Designing an antibody against a HicA family toxin

An antibody facing this site on a type II toxin-antitoxin HicA family toxin had a mixed chemical problem. Acidic and basic side chains lay beside exposed nonpolar ones, across a helix, a strand and nearby loops. Covering nonpolar surface generally pays, but polar groups stripped of water need new partners.

Target sequence: MSTSEFIEEVKKLGYKVRWSHKNVSKRKTKIQLFPSGKKQPIAWVFTNEMNSMRSLGVDNDLFELLVTYSLTPINQRGVT

Starting antibody Fv: VH: EVQLVESGGGLVQPGGSLRLSCAASGFTVSDYEMHWVRQAPGKGLEWVAGIEPSKGATYYADSVKGRFTISADTSKNTAYLQMNSLRAEDTAVYYCARYSSEIPDVIAYWGQGTLVTVSS VL: DIQMTQSPSSLSASVGDRVTITCRASQDITFRLAWYQQKPGKAPKLLISWADILDSGVPSRFSGSGSGTDFTLTISSLQPEDFATYYCQQFYSNVRTFGQGTKVEIK

All structures and changes in binding were computed, not measured. Residues were numbered sequentially along each chain.

In the starting model, heavy-chain P104 of CDR-H3 rested against target T3, S4, I7 and W19, and light-chain W50 lay along the target helix. Light-chain R32 and D52 formed salt bridges with target E8 and K11, respectively. Each step mutated the best design so far, called the reference.

Step 1. Next to the reference, the heavy-chain Y32H and E33L variant was predicted to bind the target better. Position 32 lost its packing on target T80, and position 33 had no steady contact before or after. The contacts therefore did not explain the gain. Both mutations were carried forward.

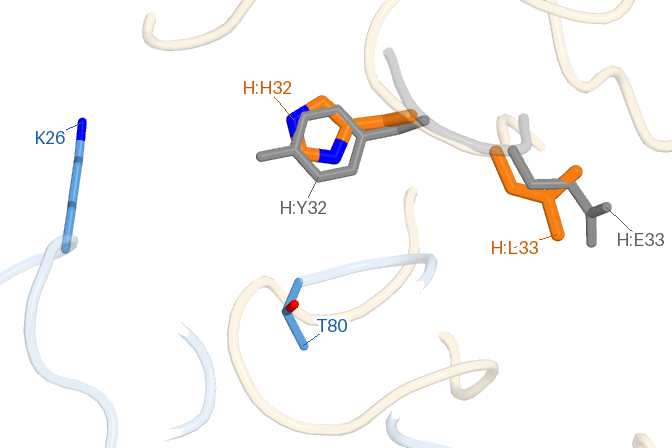
Heavy-chain Y32H and E33L are shown with target K26 and T80, with old side chains gray, new ones orange and target residues blue. Each close-up shows one of several predicted models, with close polar atoms joined by dashes; the text goes by what most predictions agree on, which may be fewer bonds.

Step 2. The variant with heavy-chain I103V and light-chain I53W showed greatly reduced binding in the prediction. The valine still touched target W19, while the tryptophan kept target V17 and W19 and added R18. These contacts offered no clear cause for the loss, and the reference stood.

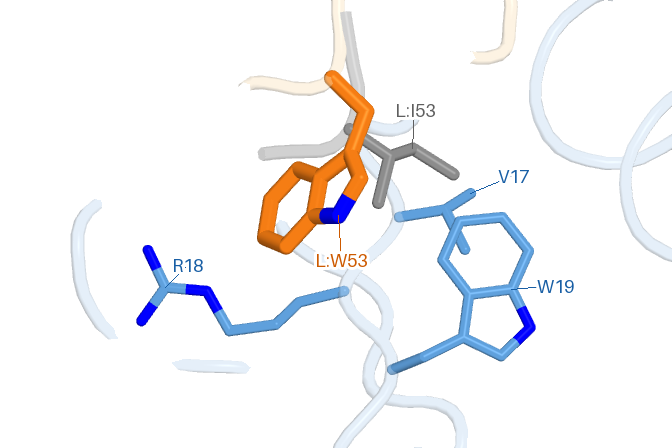
Light-chain I53W is shown with target V17, R18 and W19.

Step 3. For the variant with heavy-chain D105P and light-chain F31Y, binding was expected to be weaker than the reference's. Proline could not supply the aspartate's hydrogen bond to target S4, although the heavy-chain P104 backbone gained one. The tyrosine kept target K11 but lost K12. Either loss may have mattered, and neither mutation was kept.

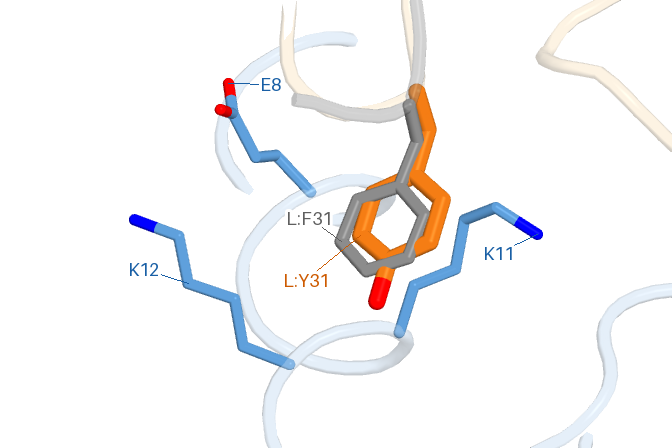
Light-chain F31Y is shown with target E8, K11 and K12.

Step 4. With heavy-chain P104V and light-chain F31W, W50R and D52E installed, the antibody was predicted to be a far inferior binder. It could not be placed reliably on the target, so its contacts were unknown. The original proline and tryptophan had both covered target S4 and I7, and replacing them plausibly disrupted that packing. The reference was retained.

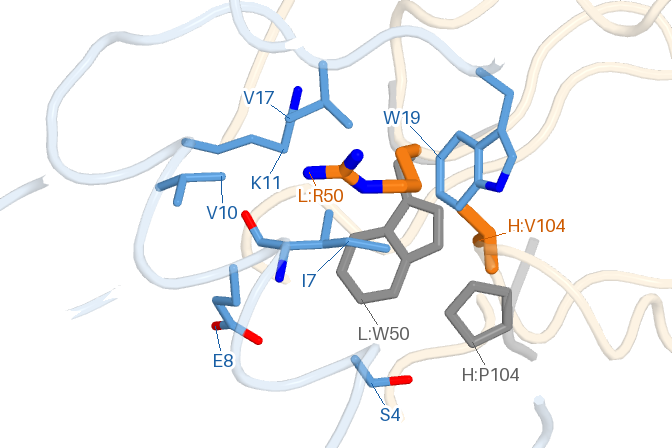
Light-chain W50R and heavy-chain P104V are overlaid on the earlier pose, with target S4, I7, E8, K11 and W19.

Step 5. Heavy-chain E52Q, E102S and I103P with light-chain I53D, compared with the reference, produced tighter predicted binding. Heavy-chain S102 traded a backbone hydrogen bond to target W19 for packing there and bonds to the backbone of target H21 and N23. Heavy-chain P103 kept target W19 and added K22, while heavy-chain Q52 only grazed target V79. Light-chain D53 exchanged nonpolar contact with target V17 and W19 for salt bridges to R18 and K22. Heavy-chain S100 and Y109 also gained hydrogen bonds to target N23. Charge pairing and a closer fit to the loop probably helped, though no mutation could be credited alone. All four entered the reference.

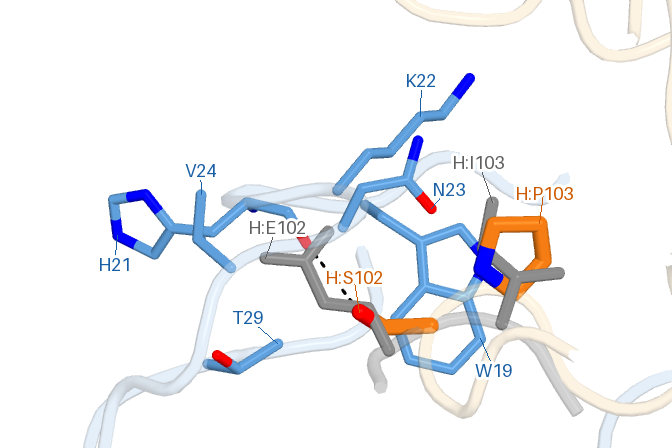
Heavy-chain E102S and I103P are shown with target W19, H21, K22 and N23.

Step 6. Next to the reference, the variant with heavy-chain S100D and S102T and light-chain L54K and S56P was predicted to bind far worse. Both heavy-chain positions lost their hydrogen bonds to target N23, though the threonine still bonded to target H21. Light-chain position 54 lost its backbone bond to target K22, and position 56 stayed marginal. A weakened hold on the loop was a likely cause, and the variant was dropped.

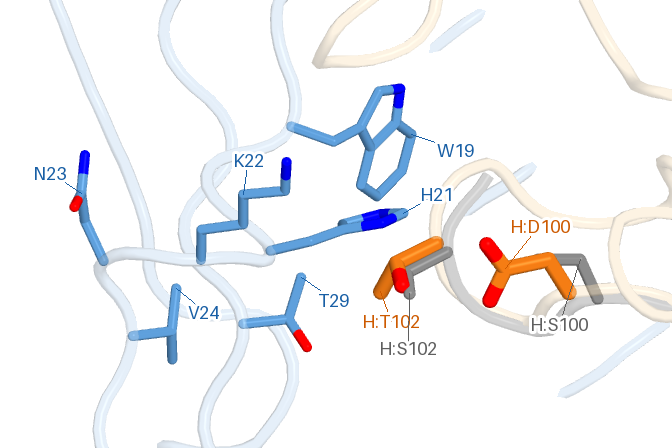
Heavy-chain S102T and S100D are shown with target W19, H21, N23 and T29.

Step 7. The heavy-chain S100Q, P103T, P104T and A108I variant showed sharply reduced computed binding and was discarded. No dependable model of its complex emerged. In the reference, both prolines had pressed on target W19, and the serine and alanine had met target N23. Because proline restricts the backbone, the threonines may have loosened the shape of CDR-H3.

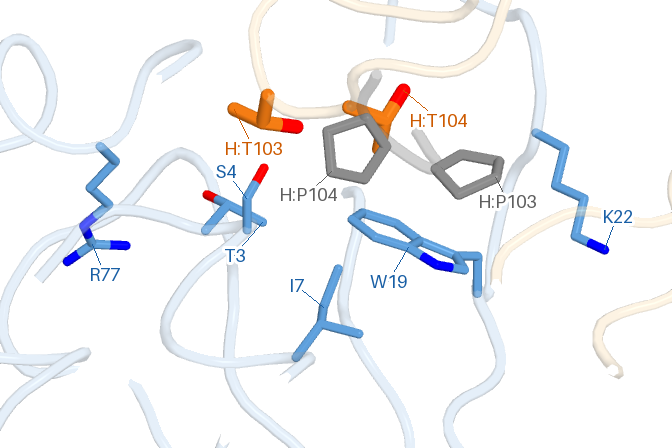
Heavy-chain P104T and P103T are overlaid on the earlier pose, with target T3, S4, I7, W19 and K22.

Step 8. For the heavy-chain L33R and P104K variant, binding was expected to be much weaker than the reference's. The arginine found no steady partner. The lysine left the proline's site on target T3, S4, I7 and W19 and merely brushed G78. The antibody shifted, losing hydrogen bonds to target H21 and N23. A long, charged side chain probably suited that partly nonpolar site poorly. Neither mutation was kept.

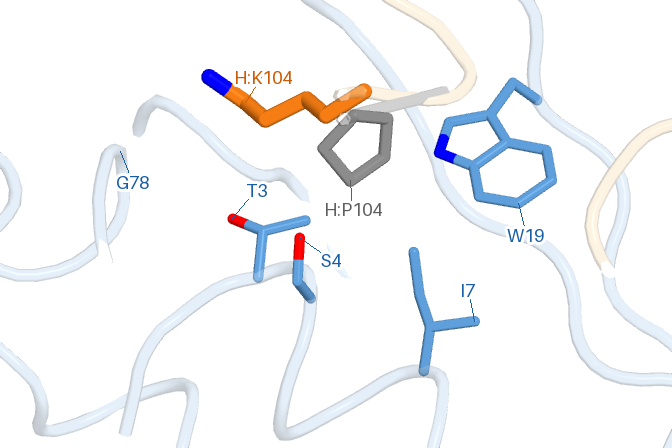
Heavy-chain P104K is shown with target T3, S4, I7, W19 and G78.

Step 9. With heavy-chain L33P, A108P and Y109N and light-chain S56T installed, the antibody was modelled as an inferior binder. Heavy-chain positions 108 and 109 let go of target N23, and the other two lost faint contacts. Heavy-chain S102 also lost its bond to the target H21 backbone. The new prolines may have distorted their loops, and the reference stayed unchanged.

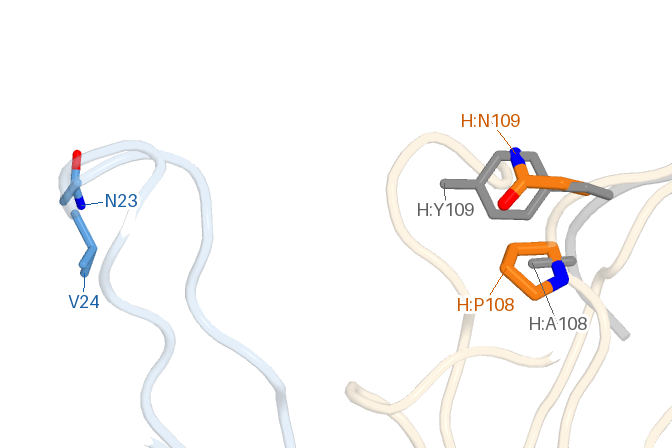
Heavy-chain Y109N and A108P are shown with target N23 and V24.

Step 10. Heavy-chain Y109D with light-chain T30E, compared with the reference, produced far looser predicted binding. The antibody sat differently, with the aspartate away from target N23 and the glutamate against target K16 instead of E8. Repulsion between the new glutamate and target E8 was one possible cause. The pair was set aside.

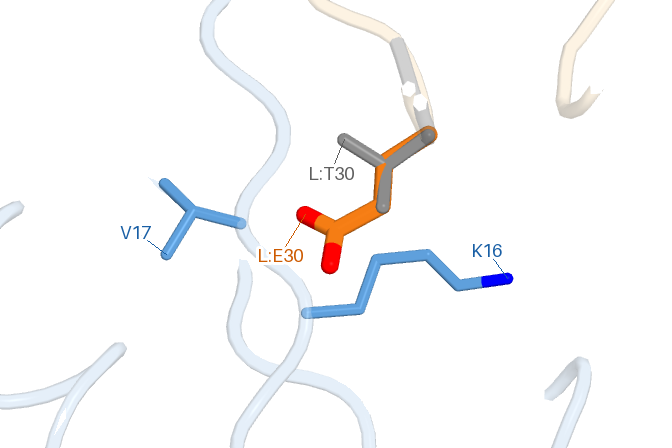
Light-chain T30E is shown with target K16 and V17, with the old antibody overlaid on the new pose.

Step 11. Next to the reference, the variant with heavy-chain S100Y and S102L and light-chain D55G and N94R was predicted to bind far worse. The two serines and the aspartate had all hydrogen-bonded to target N23, and none of their replacements did. The antibody shifted, and the arginine bonded to the target T80 backbone. Bulky residues apparently could not stand in for the small polar ones, and the reference stood.

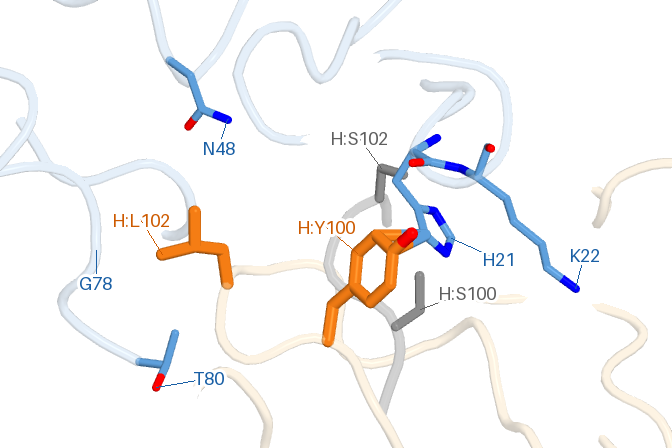
Heavy-chain S102L and S100Y are shown with target H21, K22, G78 and T80, with the old antibody overlaid on the new pose.

Step 12. The variant with heavy-chain P103G and light-chain L54I showed greatly reduced predicted binding and was dropped. Its placement on the target was uncertain. The proline had covered target W19 and K22, and the leucine's backbone had bonded to that same lysine. Glycine removes the ring and frees the backbone, which may have cost both packing and rigidity.

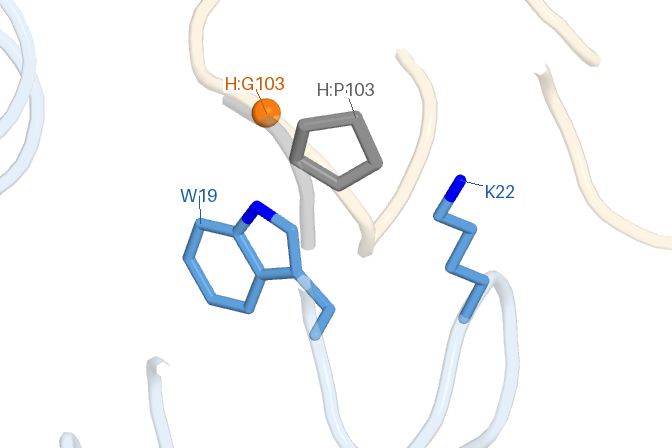
Heavy-chain P103G is overlaid on the earlier pose, with target W19 and K22.

Step 13. For the heavy-chain Y99L and Y109L variant, binding was expected to be stronger than the reference's. Neither leucine touched the target steadily, and position 109 gave up target N23, so that loss alone was unlikely to explain steps 9 and 10. Light-chain T30 and D52 gained hydrogen bonds to target E8 and R18, respectively, while heavy-chain S102 lost one to target H21. The benefit may have been indirect. Both mutations were carried forward.

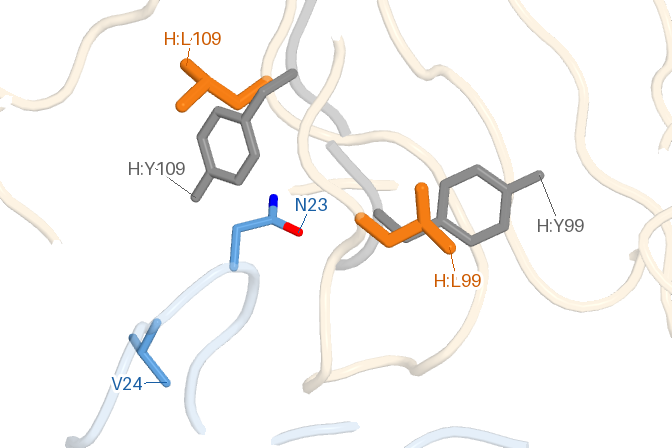
Heavy-chain Y109L and Y99L are shown with target N23 and V24.

Step 14. With heavy-chain S102A and light-chain D53F installed, the antibody was predicted to be a far inferior binder. The alanine kept target W19 but lost the serine's bonds to the target N23 and V24 backbone. The phenylalanine lay against target V17, R18 and W19, without the salt bridges to R18 and K22. Nonpolar contact seemed a poor substitute for these polar pairings, and the reference was retained.

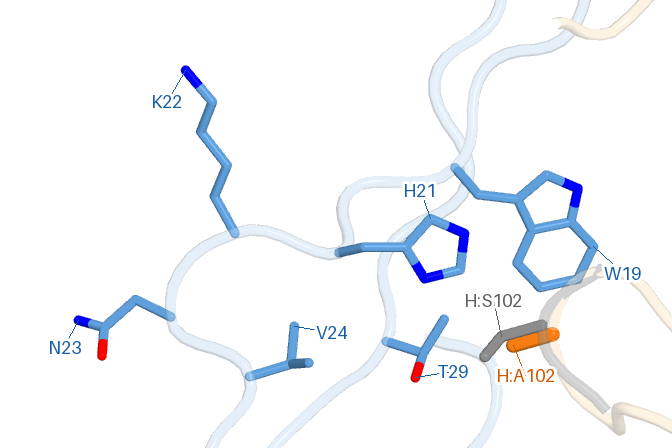
Heavy-chain S102A is shown with target W19, N23, V24 and T29.

Step 15. Heavy-chain R98K with light-chain D53A, compared with the reference, produced looser predicted binding. The lysine lost only glancing contacts with target N23 and S25. The alanine touched target W19 but forfeited both salt bridges, and heavy-chain S100 and S102 lost bonds to target N23. This again suggested that the aspartate helped hold the loop. Neither mutation was kept.

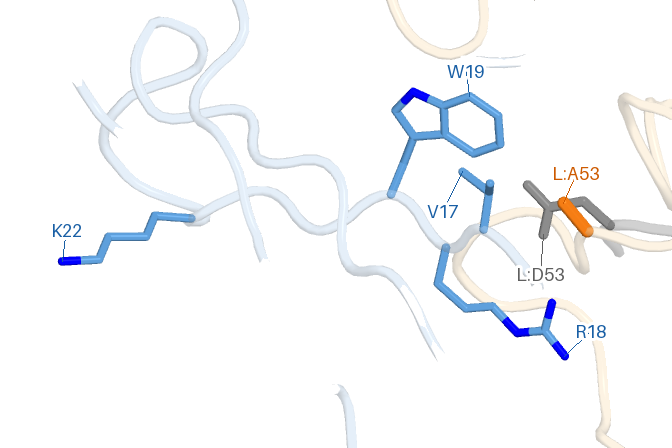
Light-chain D53A is shown with target V17, R18, W19 and K22.

The best design came from step 13 and carried heavy-chain Y32H, E33L, E52Q, Y99L, E102S, I103P and Y109L with light-chain I53D. It was predicted to bind far better than the starting antibody, through a confidently modelled interface.

Final sequence: VH: EVQLVESGGGLVQPGGSLRLSCAASGFTVSDHLMHWVRQAPGKGLEWVAGIQPSKGATYYADSVKGRFTISADTSKNTAYLQMNSLRAEDTAVYYCARLSSSPPDVIALWGQGTLVTVSS VL: DIQMTQSPSSLSASVGDRVTITCRASQDITFRLAWYQQKPGKAPKLLISWADDLDSGVPSRFSGSGSGTDFTLTISSLQPEDFATYYCQQFYSNVRTFGQGTKVEIK

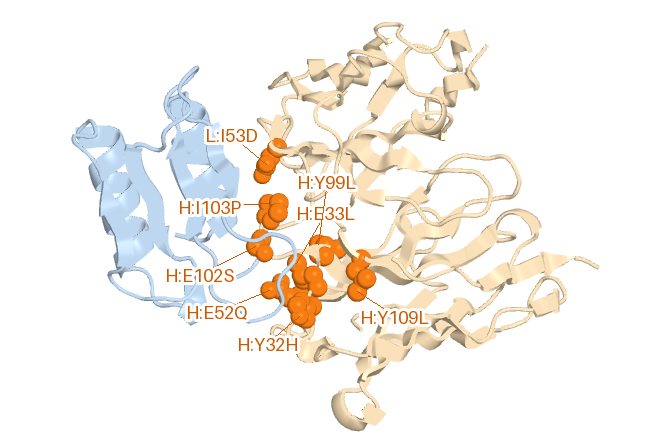
The final complex is shown with the target pale blue, the antibody pale orange and side chains that differ from the start as orange spheres.

The predictions favored compact, rigid prolines at heavy-chain 103 and 104 against target W19, and small hydrogen-bonding serines at heavy-chain 100 and 102 beside target N23. They favored acidic residues at light-chain 52 and 53 facing target K11, R18 and K22, with light-chain D55 bonding to target N23. Along the helix, the best design kept aromatic light-chain F31 and W50, light-chain T30 and R32 at target E8, and heavy-chain D105 at target S4. The predictions disfavored variants that replaced the prolines, enlarged the serines, made light-chain 53 nonpolar again or put an acid beside target E8. Since mutations always came in groups, each preference for a single position remained an inference.